Client: The target is NADH dehydrogenase [ubiquinone] 1 alpha subcomplex assembly factor 3, from Pseudomonadota. The site spans a helix, neighboring strands and loops, and the binder is an 83-residue minibinder.

The target sequence is: MDVSPFTAEGVYLIKGYGPGFIQVNQDRHDCSLIVGPGVLQTWALEPDAPLDRAALEPIVEMAPEMVLIGTGSAIRHLDPQVRQWLREVGIRVELVDTPNACRTYNFLVQEGRSFLAALVVLP

The starting binder is: NRRRRRNKTEAEAWNDKVKFVAKAFTLLDLIEKYKKGDEEERPKLKKEAEGYLEVLEELFGDDPDYRRLIERLRREYEEALRQ

Here is the predicted structure of the unmutated complex.
Amino acid sequence: MDVSPFTAEGVYLIKGYGPGFIQVNQDRHDCSLIVGPGVLQTWALEPDAPLDRAALEPIVEMAPEMVLIGTGSAIRHLDPQVRQWLREVGIRVELVDTPNACRTYNFLVQEGRSFLAALVVLP
Amino acid sequence: NRRRRRNKTEAEAWNDKVKFVAKAFTLLDLIEKYKKGDEEERPKLKKEAEGYLEVLEELFGDDPDYRRLIERLRREYEEALRQ
Repeated sequence: MDVSPFTAEGVYLIKGYGPGFIQVNQDRHDCSLIVGPGVLQTWALEPDAPLDRAALEPIVEMAPEMVLIGTGSAIRHLDPQVRQWLREVGIRVELVDTPNACRTYNFLVQEGRSFLAALVVLP
Repeated sequence: NRRRRRNKTEAEAWNDKVKFVAKAFTLLDLIEKYKKGDEEERPKLKKEAEGYLEVLEELFGDDPDYRRLIERLRREYEEALRQ
């Protein structure tokens, strides 16, 4: 039996989601979230808020090499100026809707390499 | 003396994998919605799915590992169109 490394707080899996919530492991969160290996925090973002520089500032402060953004119930695009800003600060971004972001995150997080998933909660 | 092309860094390969997996799951979701969609929904879903296949082929079609996966995705897409 592979003893899961003592990283219960470092291995966050998305167990479910729905209108107004995302469940991470055993905990339900009624908010948008930033998750990754060893990372779980509230993303202070209303579901309909634009994905502008203010919205993305917490992600930039964490300085990931790559962020997967789940943009809610449908894919949203970033304005070209925001994409350029992320490029200038060295952050690669991939945008999908939140359900597919959760699926992608869970699929990849077990490979142990760090990245962030920033998940807009479904309305 | 065979010179190899510059290999991707581990970070570049990881970023490609994240991008591929995210797009592949989105495409699979579009295919499933197409199968269940009504007459009004299907044309939009088809257009979106074709767009994802085109992007996957453009970005990854020259990589043998990804090409095999893209061929499977295309086959699933084409099968859904027949239903």

Consultant: Every structure here, and every gain, loss or tie, is a computational estimate rather than a measurement. Changes are always in the binder, and the residues they touch are the target's. Each variant is built on and compared with the current lead, initially the starting binder.

Client: Val21 and Phe25, on the binder's second helix, both contact Thr104 and Phe107; Val21 also reaches Leu108, and Phe25 Arg103. Do Val21Gln and Phe25Val increase binding, decrease it or leave it unchanged?

Consultant: Predicted binding decreases sharply, and no reliable pose emerges. A polar amide and a smaller side chain probably cover this largely nonpolar helix face poorly, though their effects can't be separated.

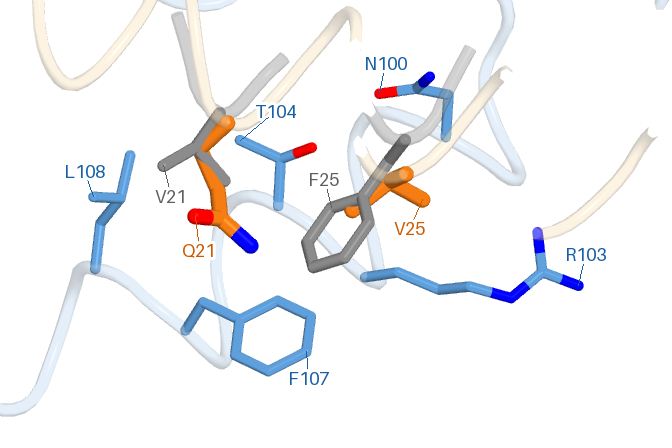
Val21Gln and Phe25Val near Thr104, Phe107 and Leu108, with old side chains gray, new ones orange and target residues blue. In every panel, a dashed line is a polar contact in that particular model; only those that persist from model to model count as bonds in the text.

Client: Ala11 grazes Glu65 and Arg113, while Lys17 lies against Leu108 and forms a salt bridge with Glu111. Would Ala11Asp with Lys17Met help or hurt?

Consultant: Hurt, badly, in the prediction. Met17 keeps Leu108 but loses the bridge, and Asp11 brings negative charge near Glu65. Either could be costly.

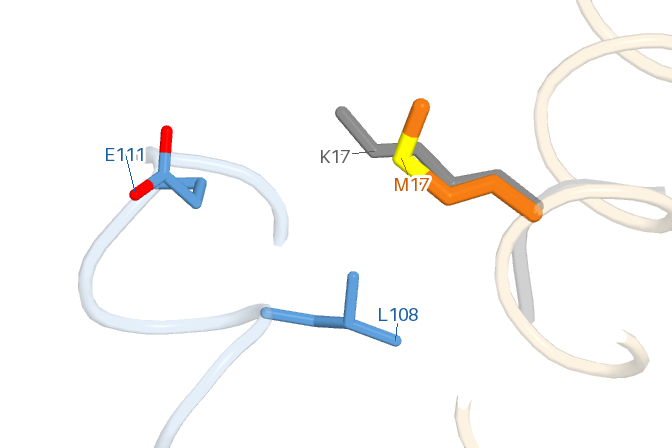
Lys17Met beside Leu108 and Glu111.

Client: Ala22 rests on Glu94, and Lys23 pairs with its charge. What do Ala22Gly and Lys23Met do to the complex's strength?

Consultant: They are predicted to weaken it greatly, leaving its arrangement uncertain. Glycine may destabilize the helix, and methionine cannot form a salt bridge.

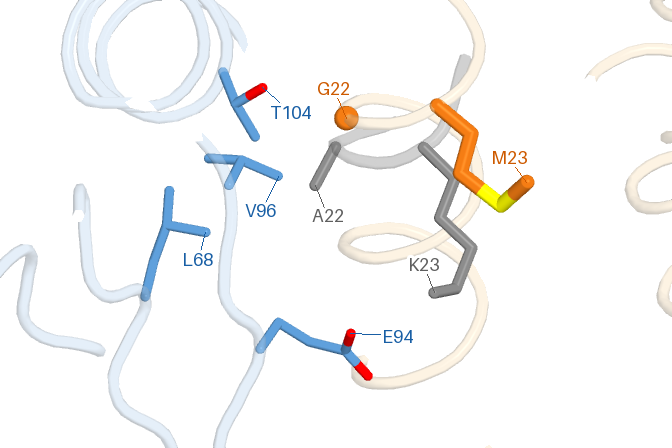
Ala22Gly and Lys23Met near Glu94, Val96 and Thr104.

Client: Glu12 has no lasting contact, while Trp14 covers Leu108, Glu111, Arg113 and Phe115. Are Glu12Gln and Trp14Arg likely to be harmful?

Consultant: Yes, predicted to be very harmful, with no dependable pose. I suspect the arginine, which trades a nonpolar ring for positive charge near Arg113.

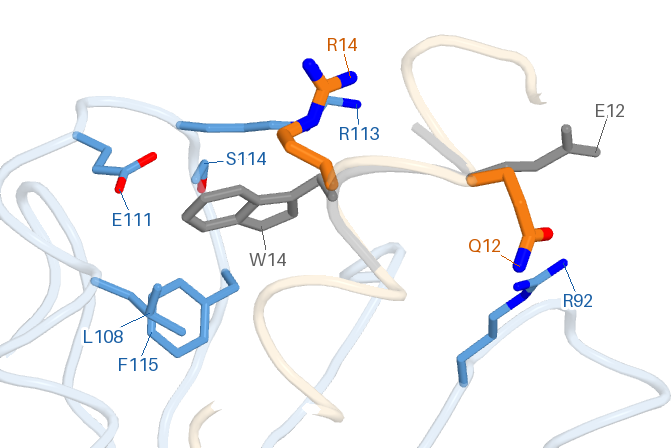
Trp14Arg and Glu12Gln laid onto the earlier pose, with Arg92, Arg113 and Phe115.

Client: Ala11 only brushes Glu65 and Arg113, as Leu28 does Arg103. Your verdict on Ala11Leu with Leu28Lys: tighter, looser or the same?

Consultant: About the same, as modelled, so neither is kept. Leu11 settles against Glu65, and Lys28 makes no regular contact. Both positions seem peripheral.

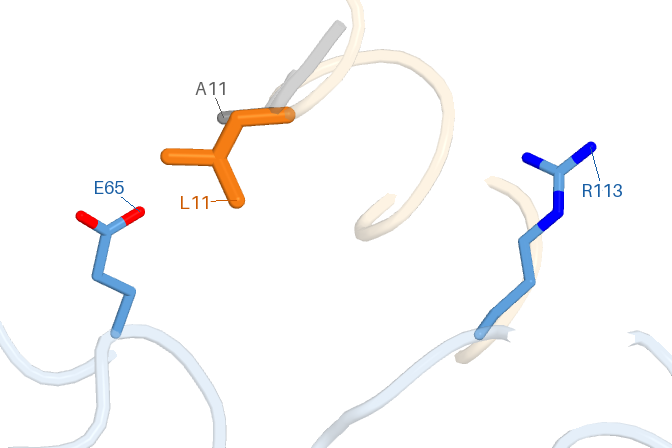
Ala11Leu beside Glu65 and Arg113.

Client: Trp14 spans Leu108, Glu111, Arg113 and Phe115, and Lys17 meets Leu108 and Glu111. How would you classify Trp14Leu with Lys17Arg?

Consultant: Predicted binding increases, and this becomes the current lead. Leu14 touches just Arg113 and Phe115. Arg17 keeps both contacts, salt bridge included, despite nearing the positive Arg113. The binder's Val18 gains Leu68 and Phe115, and its Thr26 hydrogen-bonds to Asn100. Perhaps the smaller leucine lets the helix settle better, but the credit belongs to the pair.

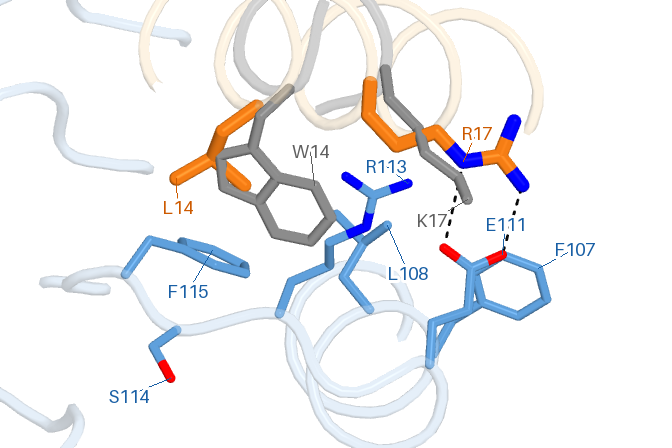
Trp14Leu and Lys17Arg among Leu108, Glu111, Arg113 and Phe115.

Client: Glu12 now skims Arg92, and Val18 nestles among Met66, Leu68, Leu108 and Phe115. Do Glu12Asp and Val18Gln help or hurt?

Consultant: They are expected to hurt severely, and no convincing pose is found. Glutamine is the likelier cause, since those four nonpolar side chains offer its amide little to hydrogen-bond with.

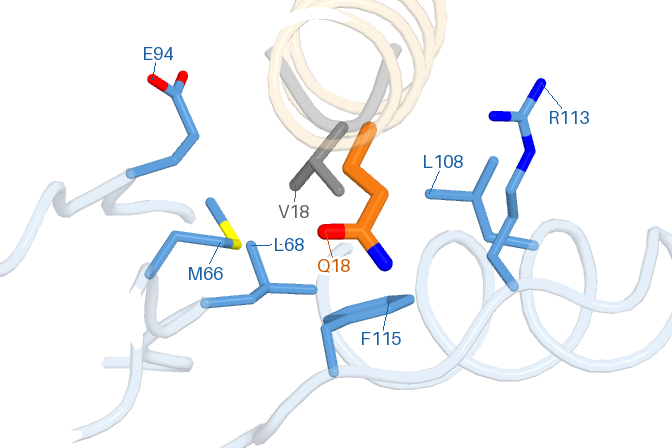
Val18Gln laid onto the earlier pose, among Met66, Leu68, Leu108 and Phe115.

Client: Val21 meets Thr104, Phe107 and Leu108. Ala22 touches Glu94, and its backbone hydrogen-bonds to Asn100. How do Val21Leu and Ala22Pro affect the complex?

Consultant: The modelled complex is much weaker. Leu21 keeps the same partners, and Pro22 meets Val96, Asn100 and Thr104, but the backbone hydrogen bond goes and the binder's Val18 loses Leu108. Proline may distort the helix, and leucine may crowd it.

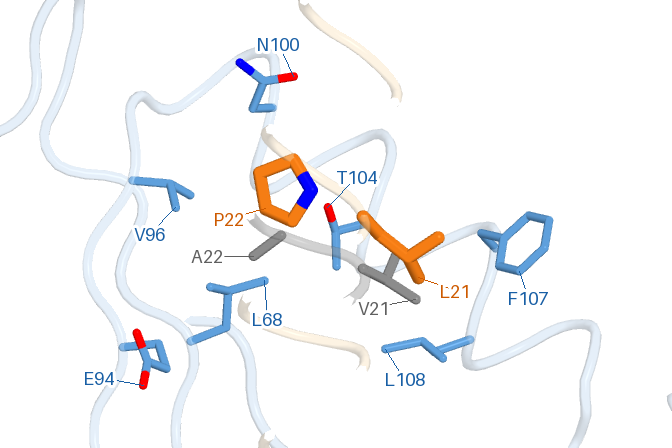
Val21Leu and Ala22Pro near Val96, Asn100, Thr104 and Phe107.

Client: Val18 sits among Met66, Leu68, Leu108 and Phe115, and Val21 against Thr104, Phe107 and Leu108. Are Val18Leu and Val21Leu likely to do harm?

Consultant: Yes, a great deal, by prediction. Leu18 exchanges Met66 for Glu94, and Leu21 loses Thr104. Both remain hydrophobic, so size or shape is probably the trouble. Val21Leu appears in two poor variants, though never alone.

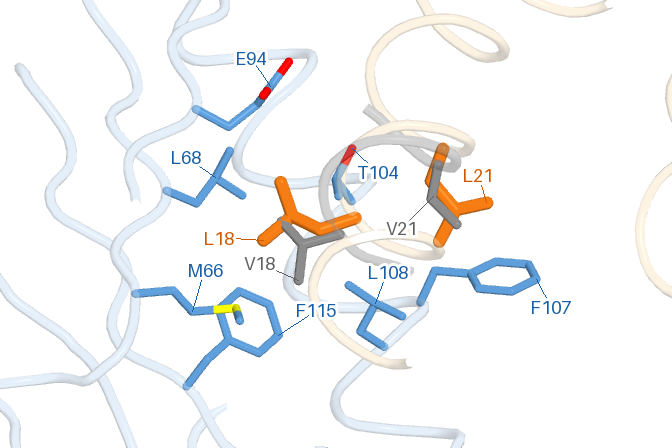
Val18Leu and Val21Leu with Met66, Leu68, Thr104 and Leu108.

Client: Arg17 lies on Leu108 and bridges to Glu111. Tyr52, on the third helix, just reaches Ile75. Are Arg17His and Tyr52Phe tighter, looser or the same?

Consultant: Looser, as computed. His17 keeps Leu108 but offers Glu111 only a hydrogen bond, and Phe52 has no stable contact. Losing the charge pair plausibly matters, even though the binder's Glu12 gains one with Arg92.

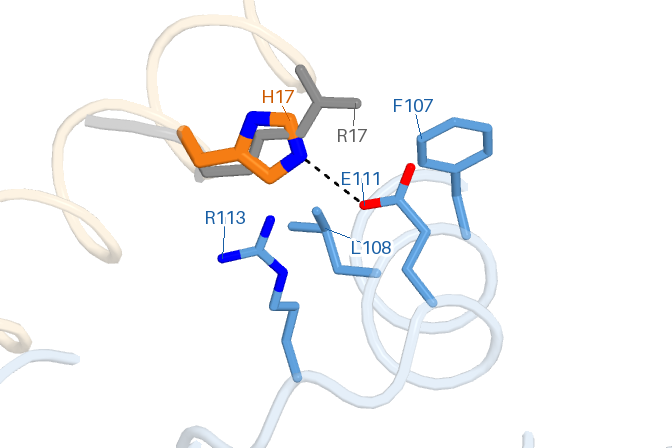
Arg17His near Leu108, Glu111 and Arg113.

Client: Thr26 hydrogen-bonds to Asn100, while Leu69, on the fourth helix, has no regular target contact. Is binding increased, decreased or unchanged by Thr26Val with Leu69Val?

Consultant: Increased, in the prediction, and both join the current lead. Val26 fits against Ile75, Val96 and Asn100, while Val69 stays off the interface. Valine has threonine's shape with a methyl replacing the hydroxyl, which likely suits this nonpolar patch. The gain comes despite losing the hydrogen bond and a salt bridge from the binder's Asp29 to Arg103. An indirect contribution from Val69 remains possible.

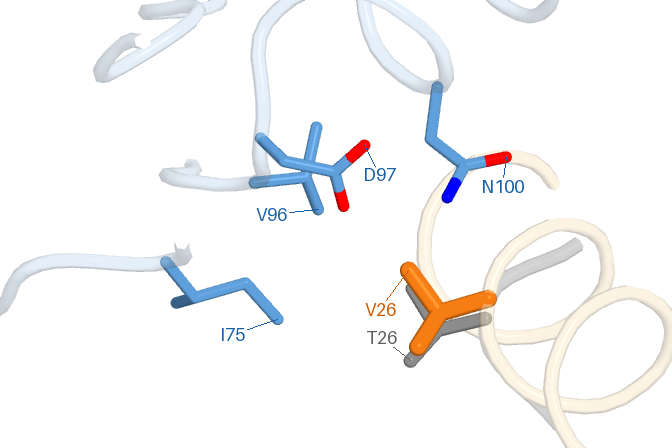
Thr26Val beside Ile75, Val96 and Asn100.

Client: Leu14 leans on Arg113 and Phe115, and Ala22 now on Thr104. Would Leu14Ala with Ala22Val help or hurt?

Consultant: Hurt considerably, the prediction says, and the binder's placement becomes unclear. Alanine may be too short to reach Phe115, while branched valine favors helices less and may fit awkwardly at 22.

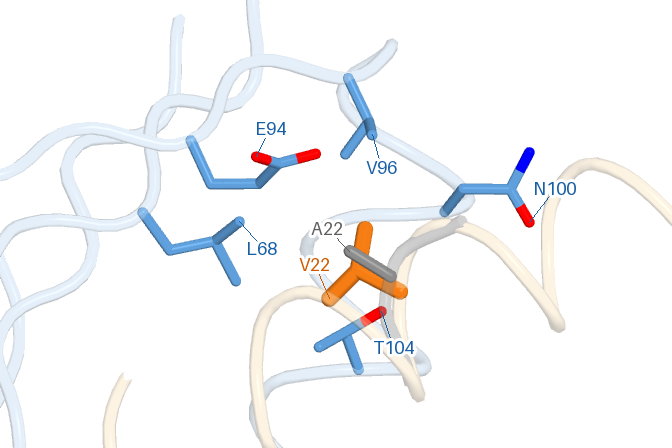
Ala22Val laid onto the earlier pose, near Glu94, Val96 and Thr104.

Client: Leu14 contacts Arg113 and Phe115, and Phe25 covers Arg103, Thr104 and Phe107. What do Leu14Ile and Phe25Gly do to the complex?

Consultant: They greatly weaken it in the model. Ile14 meets Glu65 instead, Gly25 scarcely reaches Asn100 and Thr104, and the binder's Val26 loses all three partners. Removing the ring probably unseats that end of the interface, and the returning Asp29 bridge to Arg103 doesn't rescue it.

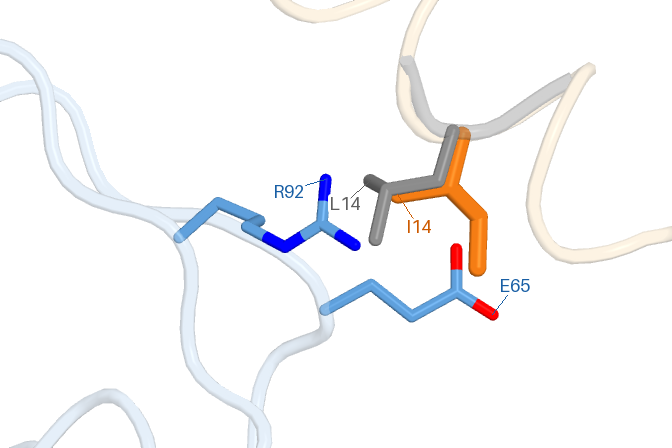
Leu14Ile near Glu65 and Arg92, with the old binder laid onto the new pose.

Client: Take Leu14 again, on Arg113 and Phe115, and Lys23, paired with Glu94. Are Leu14Tyr and Lys23Arg likely to be harmful?

Consultant: Yes, strongly so, as predicted. The binder shifts: Tyr14 hydrogen-bonds to the target's Tyr17 and the backbone of Pro99 and Asn100, and Arg23 loses Glu94. The binder's Val18 leaves Leu68 and Phe115, so the new bonds apparently don't repay the lost packing. Bulk alone can't explain the shift, since tryptophan fits at 14.

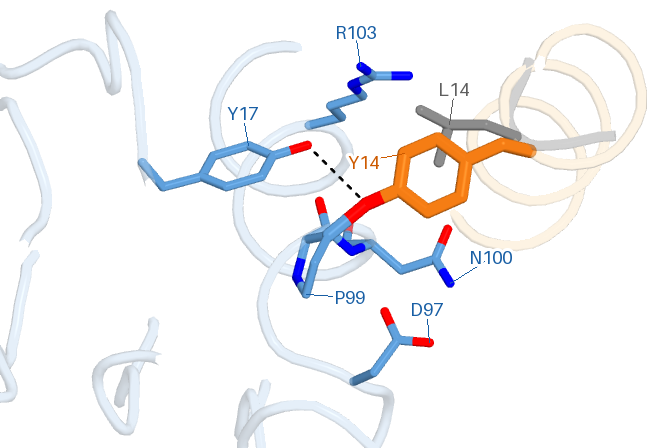
Leu14Tyr near the target's Tyr17, Pro99, Asn100 and Arg103, with the old binder laid onto the new pose.

Client: Asn15 rests against Arg92, and Lys23 bridges to Glu94. What is the verdict on Asn15Gln with Lys23Asn?

Consultant: Much the same predicted binding, so the current lead stands. The longer Gln15 hydrogen-bonds to Arg92 and Glu94, while Asn23 loses contact. The two may cancel, or the Lys23 bridge may simply matter little.

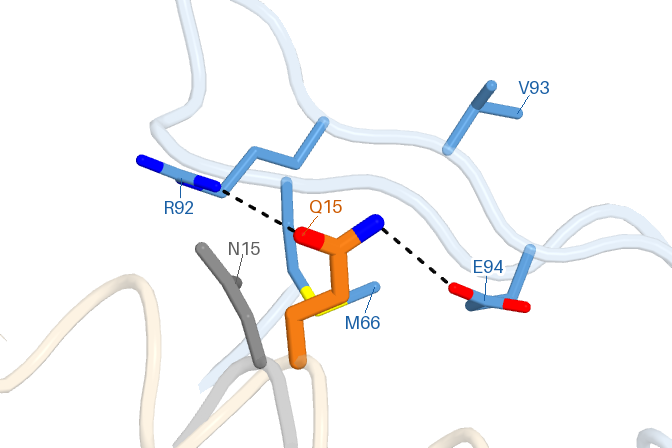
Asn15Gln beside Arg92 and Glu94.

Client: Lys19 lies along Glu94 and forms a salt bridge with it, and Ala22 touches Thr104. How do you classify Lys19His with Ala22Leu?

Consultant: Computed binding decreases. His19 touches Glu94 without a bridge, and the Lys23 bridge goes too. Leu22 reaches Glu94, Val96 and Thr104, but the binder's Val18 loses Leu68 and its Val26 loses Ile75. Leucine may gain contacts at its neighbors' expense.

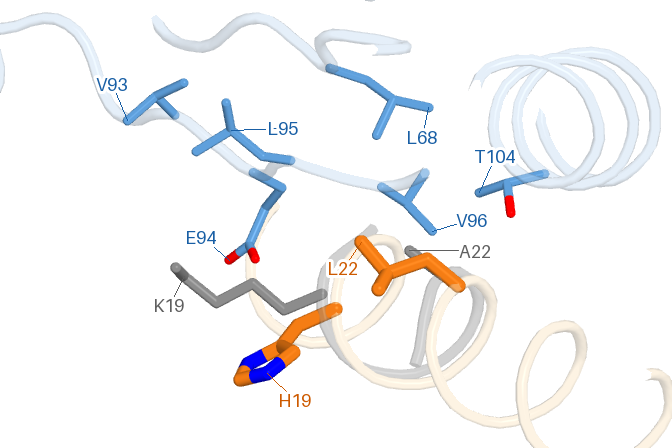
Ala22Leu and Lys19His near Glu94, Val96 and Thr104.

Client: Glu12 is marginally in touch with Arg92, and Val26 sits against Ile75, Val96 and Asn100. Do Glu12Phe and Val26Leu help or hurt?

Consultant: They hurt greatly in the prediction, which gives no trustworthy pose. Leucine may be too long for that patch, though an exposed phenylalanine could also contribute.

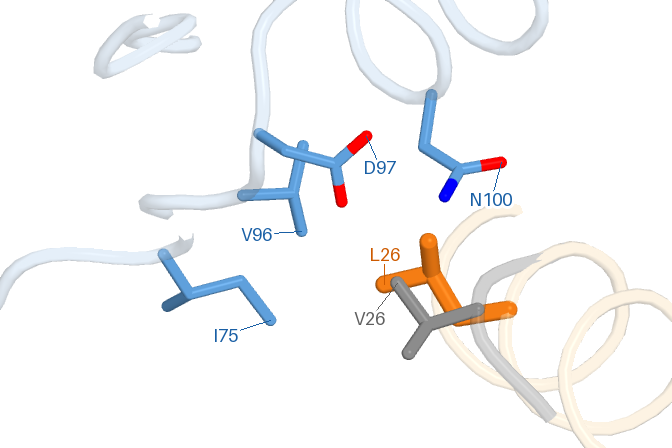
Val26Leu laid onto the earlier pose, with Ile75, Val96 and Asn100.

Client: Lys19 pairs with Glu94, and Val26 has those same three partners. What happens to the complex with Lys19Tyr and Val26Met?

Consultant: It is predicted to be far weaker. Tyr19 touches Glu94 but loses the salt bridge, which may be part of the cost. Met26 keeps all three partners, and the binder even regains polar links to Asn100 and Arg103, so the contacts don't explain so large a drop.

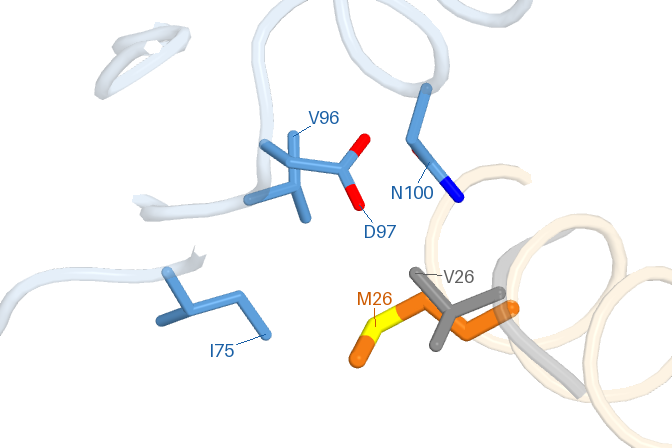
Val26Met beside Ile75, Val96 and Asn100.

Client: Arg17 engages Leu108 and Glu111, and Ala22 meets Thr104. Are Arg17Lys and Ala22Lys likely to be harmful?

Consultant: Yes, the expected harm is large, and the binder adopts a different pose. Lys17 meets Met66 and hydrogen-bonds to the Ser114 backbone, while Lys22 lies on Glu94. Lysine at 17 reaches Glu111 in the starting binder, so I suspect the long, charged residue at 22.

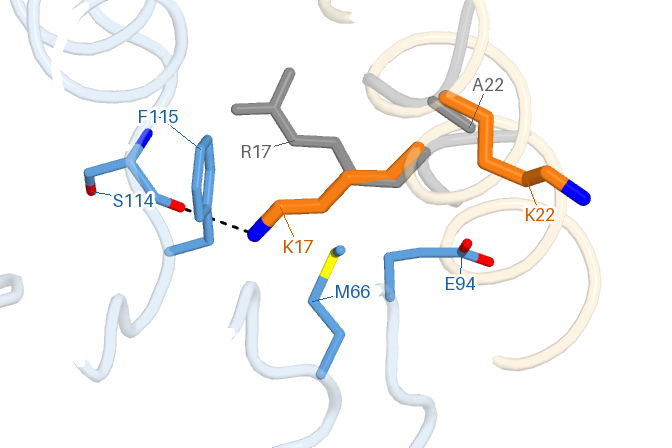
Arg17Lys and Ala22Lys near Met66, Glu94 and Ser114, with the old binder laid onto the new pose.

Client: Which design comes out best overall?

Consultant: The one carrying Trp14Leu, Lys17Arg, Thr26Val and Leu69Val. It is predicted to bind better than the start, with a confidently modelled interface.

Its sequence is: NRRRRRNKTEAEALNDRVKFVAKAFVLLDLIEKYKKGDEEERPKLKKEAEGYLEVLEELFGDDPDYRRVIERLRREYEEALRQ

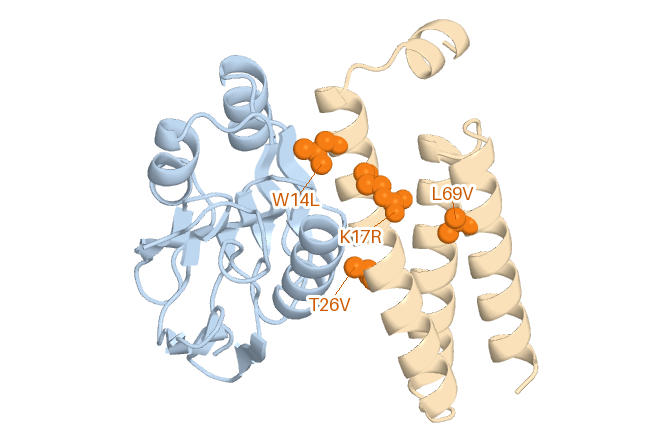
The whole final complex, target pale blue and binder pale orange, with side chains that differ from the start as orange spheres.

Client: So what does this target want from a binder?

Consultant: The predictions favor a helix with a closely fitted nonpolar face, though paired changes make each preference an inference. That face has leucine at 14 against Arg113 and Phe115; valine at 18 among Met66, Leu68, Leu108 and Phe115; valine at 21 and phenylalanine at 25 on Thr104 and Phe107; alanine at 22; and valine at 26 against Ile75 and Val96.

Alongside, they favor positive charge at 17 for Glu111 and at 19 for Glu94. Positions 15, 23 and 28 look more flexible, as does 11, provided it isn't acidic.

They disfavor polar or larger side chains at 18 and 21, longer ones at 26, shrinking 25, and every replacement tried for Ala22 or Leu14. Extra contacts seem worth little when they disturb that central fit.